User: What chemical problem does this site on tubulin-specific chaperone A pose?

Reply: Its helices carry many glutamates, lysines and arginines, with hydrophobic side chains scattered among them. A binder has to accommodate both kinds of surface, and any charge it covers must give up some water. Nothing here is measured: all structures and effects on binding are model predictions.

User: Here is the target: MGPSPLQIKVNALKRLIKEEKLSKQEVAEQEQHINQMKANNADEYELKKQIQVLEESQRMVPEVTKKVAEYRQALKEFLDSYKGDEDVTEAKELL

And here is the starting minibinder, the first parent sequence: GRAVRRVIRLYRRLRRAFRRRIFELEDSGIFDELTIEIIYLVMEPVLEPIYRVLIRIARRIDRRERRRQ

Predicted structure:
């Protein structure tokens, strides 16, 4: 028995919320790494490379946040028309 | 250490690339929501043990380099 449409949407939103948290953690950790490099007088060229990595990580955050918002809205619309008998408590908590 | 940081950086780059690729696949409409979730479900248990082994190896390399210096 495969997952229901409701369960698929709940699992997708939970995954994206986790990915959003992880993407923000990645940015914070890279910022800390760069600060440590500056404190240790790291080579300017190496510092530039790490700043580029930070910028890549920073660009990913709004992409994930946008996906979370889209999937949350899709779940809300799904629940508004839902007439099935599955428990919707977890889905409503994600909204 | 230096080796540990390189492994962490590589893994993060790979995960960012994977995440971006999945977003492209979702936007293309080729795969349904279930297929996308299965891809994520399969990816995590495959990559995590490999990452952990690589981190252990990197830690050993870093310890050996510290002793030589």
């Amino acid at each position: 028995m495969g997952p229901s449409p409701l369960q698929i949407k709940v699992n997708a939103l939970k995954r994206l919320i986790k990915e959003e948290k992880l993407s923000k953690q990645e940015v914070a950790e890279q910022e800390q790494h760069i600060n440590q490099m500056k404190a240790n007088n790291a080579d300017e060229y190496e510092l530039k490379k790490q700043i580029q990595v930070l910028e890549e990580s920073q660009r990913m955050v709004p992409e994930v946040t946008k996906k979370v918002a889209e999937y949350r809205q899709a779940l809300k619309e799904f629940l508004d028309s839902y007439k099935g008998d599955e428990d919707v408590t977890e889905a409503k908590e994600l909204l | 250490g230096r080796a540990v940081r390189r492994v962490i950086r590589l893994y993060r780059r790979l995960r960012r690339a994977f995440r971006r690729r999945i977003f492209e696949l979702e936007d293309s409409g080729i795969f349904d929501e279930l297929t996308i979730e299965i891809i994520y479900l399969v990816m995590e248990p495959v990559l995590e043990p490999i990452y952990r082994v690589l981190i252990r190896i990197a830690r050993r390399i870093d310890r050996r380099e510290r002793r030589r210096q």

Categorise the mutation R15K: affinity-enhancing, affinity-reducing or affinity-neutral.

Reply: Affinity-neutral, by prediction. Binder Arg15, in helix 1, forms a salt bridge with target Glu19. Lysine keeps the charge but finds no stable partner, so that bridge seems dispensable. The parent sequence stays, as it does unless a step improves on it.

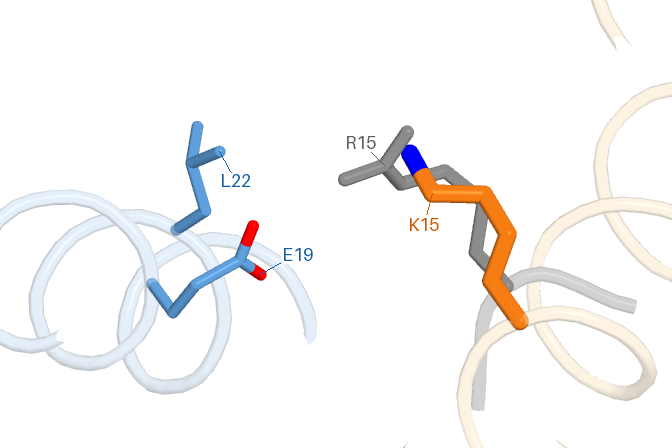
R15K beside target Glu19 and Leu22, with the old side chain gray, the new one orange and target residues blue, as in all the close-ups. The close-ups each come from a single predicted structure, whose polar contacts are dashed; the text follows the consensus of the predictions, so the two can differ.

User: Do R15T and E26V together undermine what the parent sequence does well?

Reply: Yes, predicted binding is far worse. These helix 1 mutations remove the side chains that pair with target Glu19, Arg15 and Lys67. Both also introduce beta-branched residues, which suit helices poorly. No reliable pose emerges, and the blame cannot be divided.

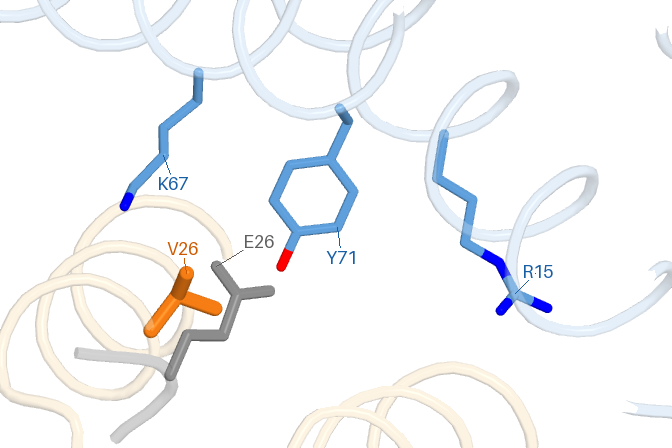
E26V with target Arg15, Lys67 and Tyr71.

User: Is the interaction likely to be reinforced by F23Y with I36L?

Reply: No, likely left as is. Binder Phe23, in helix 1, lies against target Leu16, Glu63, Val64 and Lys67. Tyrosine keeps these contacts, adds Met60 and hydrogen-bonds to target Glu19, so there appears to be room for a hydroxyl. In binder helix 2, Ile36 only grazes target Arg15, and leucine makes no lasting contact.

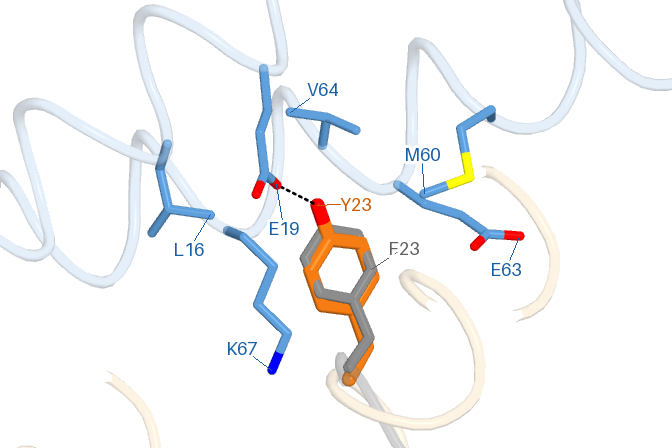
F23Y among target Leu16, Glu19, Met60, Glu63, Val64 and Lys67.

User: Could I36P cost the binder some of its grip?

Reply: Yes, the predicted grip loosens, and the pose becomes uncertain. Binder Ile36 contributes little contact, so the backbone is the likelier cause: proline lacks the amide hydrogen needed for helical hydrogen bonding and may distort helix 2.

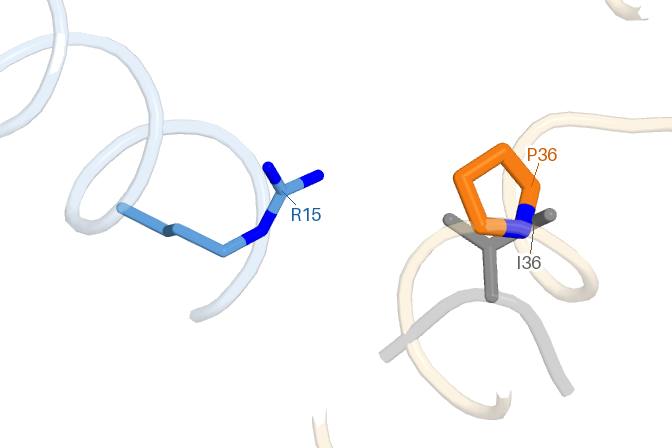
I36P near target Arg15.

User: Statement: E37D with V46I would impair recognition of the target. True?

Reply: True, modelled recognition is impaired. Binder Glu37, in helix 2, rests on target Ala12 and pairs with target Arg15. The shorter aspartate loses that bridge in a shifted pose, meeting target Ile8, Ala12 and Tyr71. Binder Glu26 and Tyr40 also lose their bonds to target Arg15. Binder position 46 has no steady contact either way, though an indirect effect remains possible.

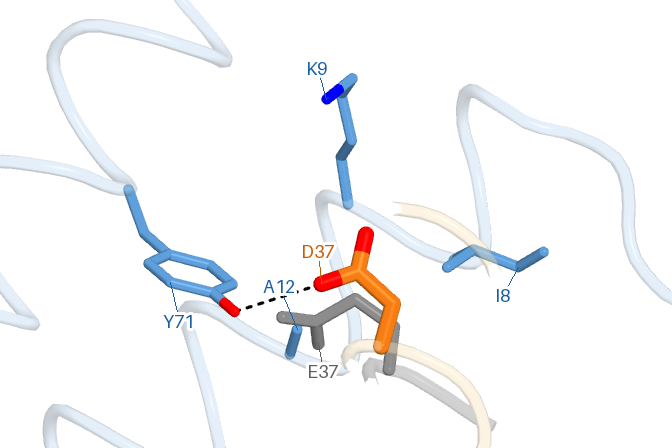
E37D with target Ile8, Lys9, Ala12 and Tyr71, the old binder laid onto the new pose.

User: In terms of binding, is R5E an improvement or a regression?

Reply: Neither; it is predicted to perform on par. Binder Arg5, early in helix 1, has no regular partner, and glutamate merely brushes target His33. The charge reversal is probably tolerated because it sits at the fringe.

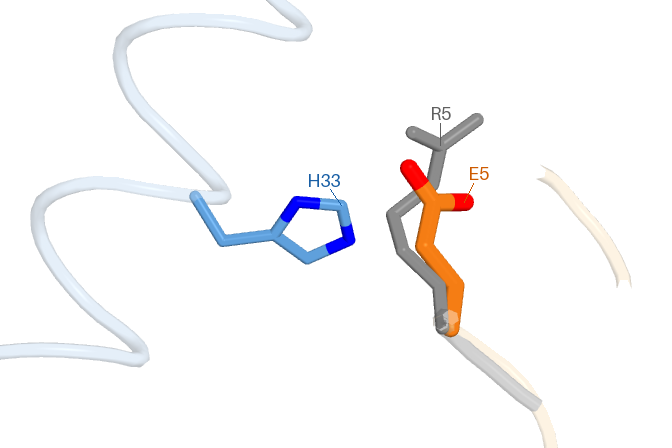
R5E near target His33.

User: How would you categorise R19M?

Reply: Strongly affinity-enhancing, in the prediction. Binder Arg19, in helix 1, pairs with target Glu19 and lies against target Met60. Methionine gives up the bridge but touches both, while binder Phe23 gains target Met60 and binder Tyr40 settles against target Glu19. Some polar bonds to target Arg15 and Ser57 go. A flexible nonpolar chain plausibly fits this partly hydrophobic spot without the cost of burying a charge. R19M enters the parent sequence.

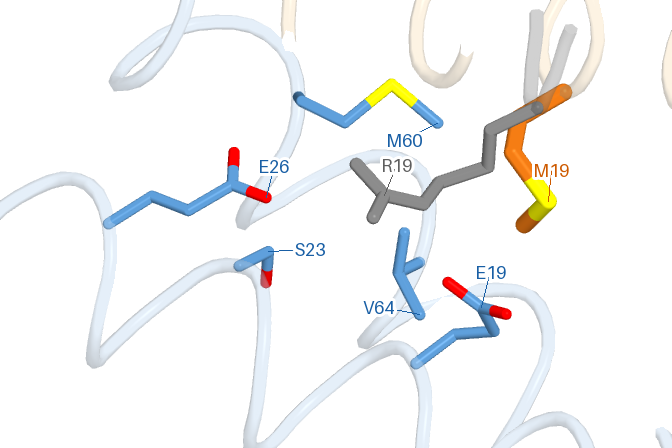
R19M among target Glu19, Ser23, Glu26, Met60 and Val64.

User: Does F23D undermine what this parent sequence does well?

Reply: Yes, predicted binding falls sharply. The binder's ring covers target Leu16, Met60, Glu63, Val64 and Lys67, whereas aspartate scarcely reaches Lys67. Binder Met19 and Arg20 also leave target Met60, and binder Arg16 loses its bridge to target Glu56. A short, charged side chain probably suits this greasy patch badly, especially beside an acid.

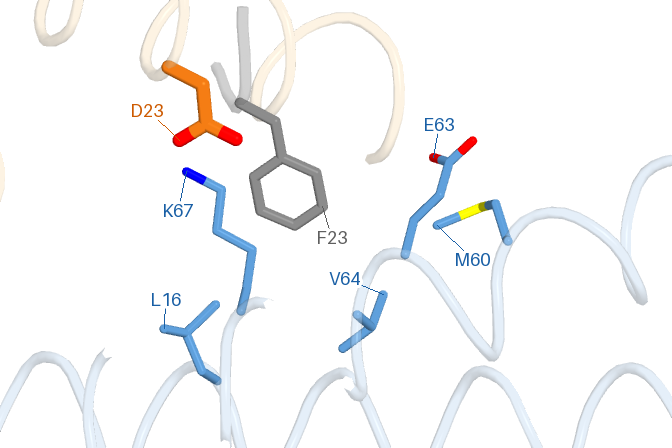
F23D with target Leu16, Met60, Glu63, Val64 and Lys67.

User: Is the interaction likely to be reinforced by R16F with E26Q?

Reply: No, likely undermined, and severely. Binder Arg16, in helix 1, bridges target Glu26 and Glu56; phenylalanine still touches target Glu26, Ser57 and Met60 but offers the acids no charge. Glutamine at binder position 26 keeps a hydrogen bond to target Tyr71 but loses the bridge to Lys67. Binder Arg12 also loses its pairing with target Glu29. Lost charge pairing is a plausible cause, though neither mutation is isolated.

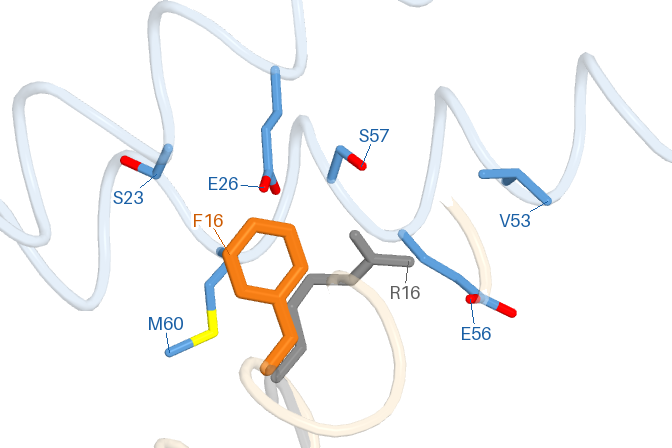
R16F among target Ser23, Glu26, Val53, Glu56, Ser57 and Met60.

User: Could R12M cost the binder some grip?

Reply: Yes, the modelled grip loosens. Binder Arg12, in helix 1, leans on target Glu26 and forms a salt bridge with target Glu29. Methionine keeps only the Glu26 contact, apparently gaining nothing to offset the lost bridge.

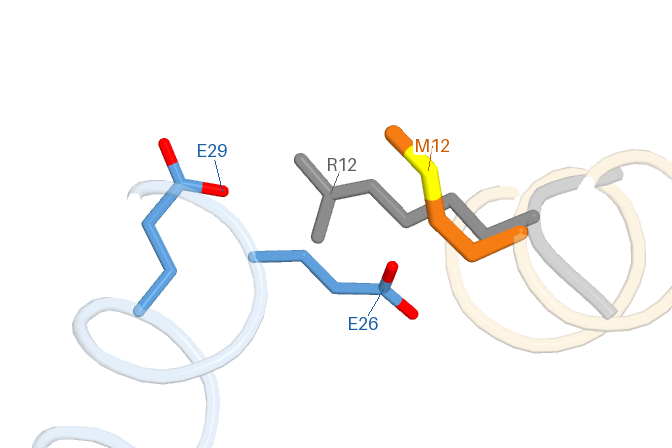
R12M beside target Glu26 and Glu29.

User: Statement: R13F with F23A would impair recognition. True?

Reply: True, predicted recognition is greatly impaired, with no dependable pose. In binder helix 1, Arg13 pairs with target Glu56, which phenylalanine cannot do, and alanine is too small to cover the patch under binder Phe23. Either loss could matter.

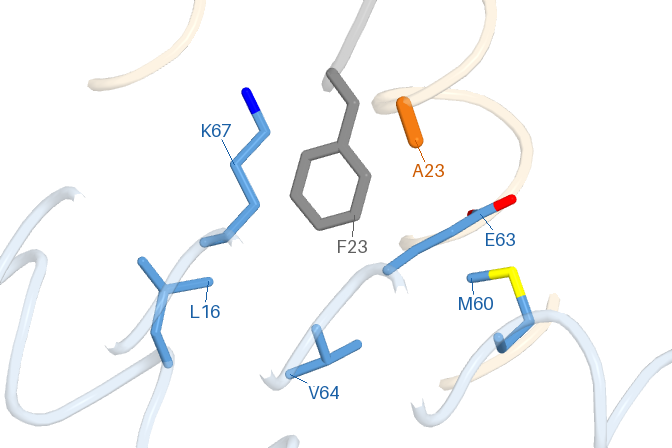
F23A with target Leu16, Met60, Glu63, Val64 and Lys67.

User: Is F23H with E33Y an improvement or a regression?

Reply: A predicted regression. The binder's histidine hydrogen-bonds to target Glu19 and retains Lys67, but leaves Leu16, Met60, Glu63 and Val64. Binder Glu33, in helix 2, pairs with target Lys9; tyrosine instead rests against Lys9 and target Tyr71. The new contacts seemingly fail to repay the combined losses.

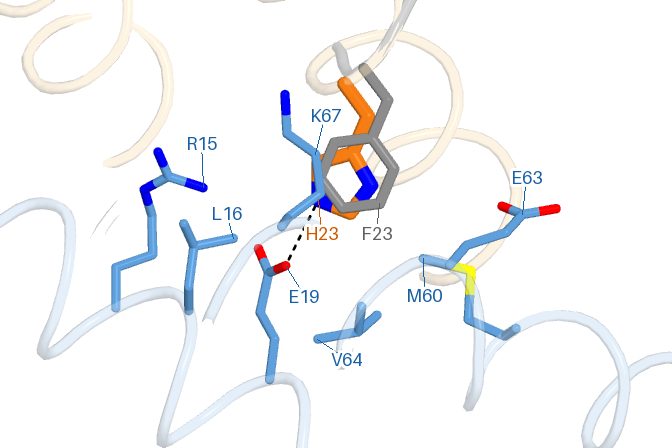
F23H among target Arg15, Leu16, Glu19, Met60, Glu63, Val64 and Lys67.

User: Categorise E26S with E33Q.

Reply: Affinity-neutral, as computed. The binder loses its bridges to target Lys67 and Lys9 from these positions. However, its Ser26 still hydrogen-bonds to target Tyr71, and its Gln33 hydrogen-bonds to target Lys9 and touches Ile8. Neutral polar groups seem sufficient here, which points to R16F as the likelier culprit when it accompanies E26Q.

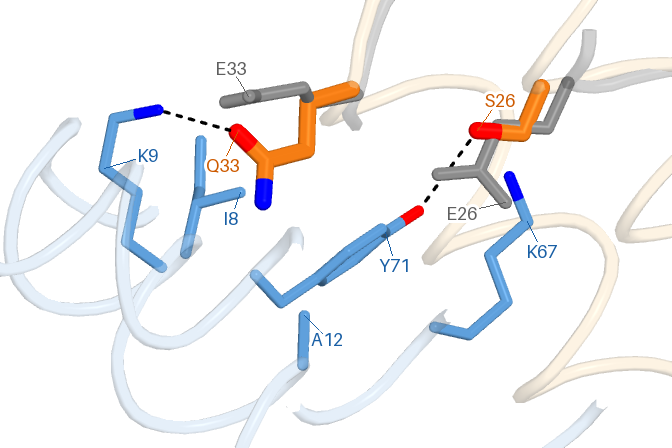
E33Q and E26S with target Ile8, Lys9, Ala12, Lys67 and Tyr71.

User: Do R9Y and R20I undermine the parent sequence?

Reply: No, predicted binding keeps pace. Both sit in binder helix 1. Tyrosine touches target Val53, as binder Arg9 does. Isoleucine stays against target Met60 and Glu63, losing binder Arg20's bridge to Glu63 but also its closeness to the like-charged target Arg59. Those effects may cancel.

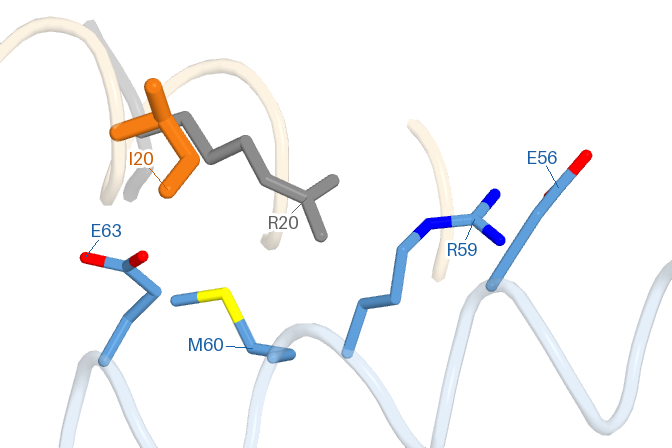
R20I among target Glu56, Arg59, Met60 and Glu63.

User: Is R12L likely to reinforce the interaction?

Reply: Yes, likely reinforced. The binder's leucine loses the bridge to target Glu29 but packs against target Leu22, Gln25 and Glu26. The pose shifts: binder Arg5 now bonds to target Glu29 and Gln32, and binder Ile8 meets Glu29, while binder Arg13 leaves target Glu56 and binder Met19 leaves target Met60. Since methionine fares worse at position 12, leucine's branched shape probably matters beyond hydrophobicity alone. R12L joins the parent sequence.

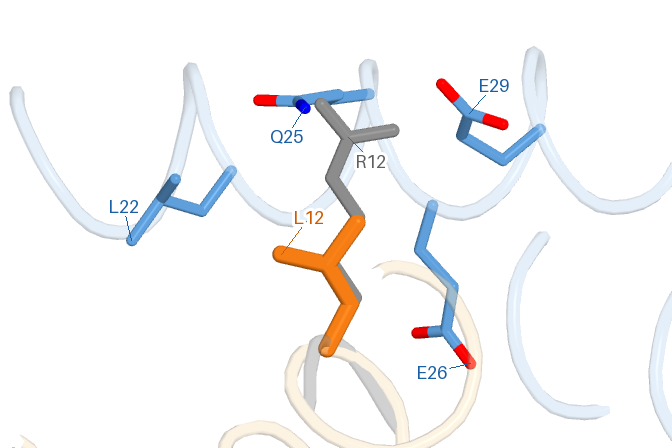
R12L with target Leu22, Gln25, Glu26 and Glu29, the old binder laid onto the new pose.

User: Could R16Y with D27S cost some grip?

Reply: Yes, the grip is expected to loosen. Tyrosine keeps binder Arg16's packing and hydrogen-bonds to target Glu26 and Ser57, but cannot form salt bridges with Glu26 and Glu56. Serine loses the bridge from binder Asp27, in helix 1, to target Lys67. Binder Arg5 and Ile8 release target Glu29, while binder Arg6 and Arg9 pair with target Glu46. This again suggests that position 16 prefers a positive charge, though D27S may contribute.

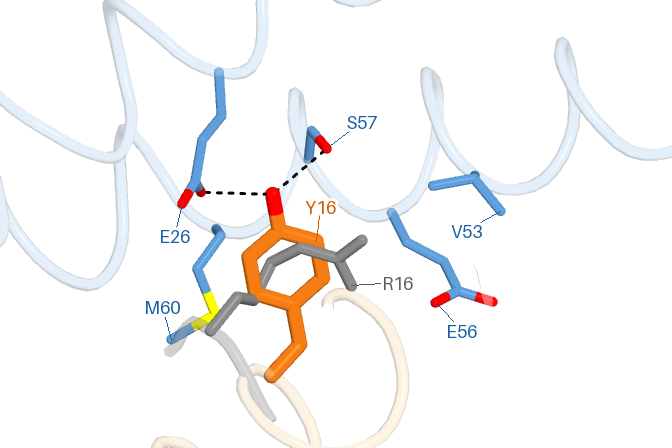
R16Y among target Glu26, Val53, Glu56, Ser57 and Met60.

User: Statement: F23Q would impair recognition. True?

Reply: Not true; predicted recognition stays steady. Glutamine only skims target Met60, Glu63, Val64 and Lys67 and loses Leu16, so the contacts do not explain the result. Unlike aspartate, it brings no charge to the patch, which may help. In this parent sequence, at least, the binder's ring is not essential.

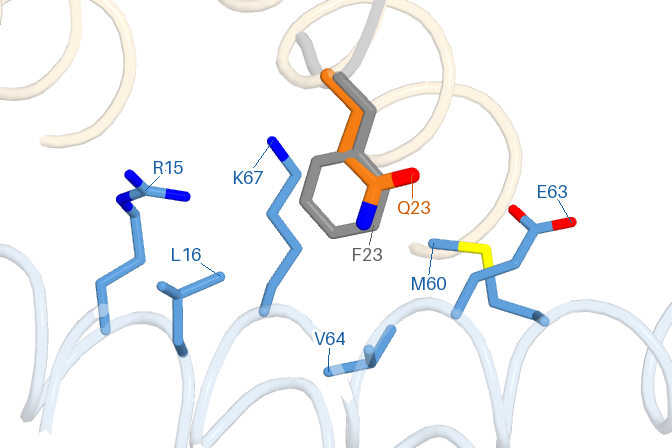
F23Q among target Arg15, Leu16, Met60, Glu63, Val64 and Lys67.

User: Is E37Y with L41Q an improvement or a regression?

Reply: A predicted improvement. In binder helix 2, tyrosine trades Glu37's contacts with target Ala12 and Arg15 for packing on target Pro3, in a loop, and Asn11. Gln41 lightly touches target Asn11, where Leu41 has no stable contact. Binder Met19 also gains target Met60 and Val64, while binder Tyr40 loses a hydrogen bond to target Glu19. Aromatic rings often pack well on proline, but the credit belongs to the pair, and both are carried forward.

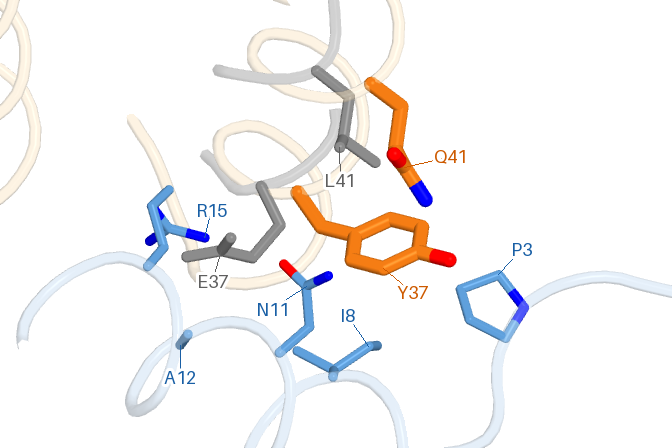
E37Y and L41Q with target Pro3, Ile8, Asn11, Ala12 and Arg15.

User: Categorise R9L.

Reply: Affinity-neutral, by prediction. Binder Arg9 now lies against target Glu29 and His33, hydrogen-bonding to the latter. Leucine loses that bond but keeps the packing and adds target Gln30, apparently an even trade. Arg9 stays.

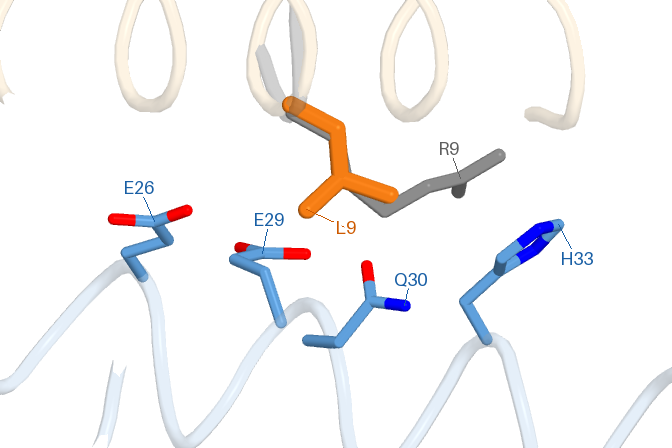
R9L beside target Glu26, Glu29, Gln30 and His33.

User: Which design comes out best overall?

Reply: The one carrying R12L, R19M, E37Y and L41Q. Its predicted binding is far better than the starting design's, and its interface is modelled with confidence.

Its sequence is: GRAVRRVIRLYLRLRRAFMRRIFELEDSGIFDELTIYIIYQVMEPVLEPIYRVLIRIARRIDRRERRRQ

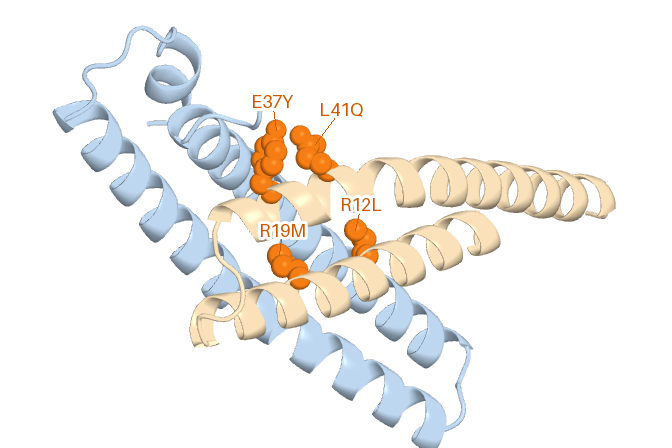
The whole final complex, with the target pale blue, the binder pale orange and side chains that differ from the start as orange spheres.

User: So what does this target want from a binder?

Reply: The predictions favor nonpolar packing along helix 1, supported by well-placed charges. Binder Met19 against target Glu19, Met60 and Val64 gives the largest gain, and binder Leu12 against target Leu22 adds to it. Binder Phe23 covers the patch around target Leu16, Met60 and Val64, though tyrosine or glutamine can serve. Binder Arg16, between target Glu26 and Glu56, looks worth keeping. On helix 2, the predictions favor Tyr37 with Gln41, near target Pro3 and Asn11, while binder positions 26 and 33 accept neutral polar side chains.

They disfavor aspartate at binder position 23, methionine at 12 and proline at 36. Aromatics at 16, alanine or histidine at 23, valine at 26 and aspartate at 37 are also suspect, although each appears only alongside another mutation.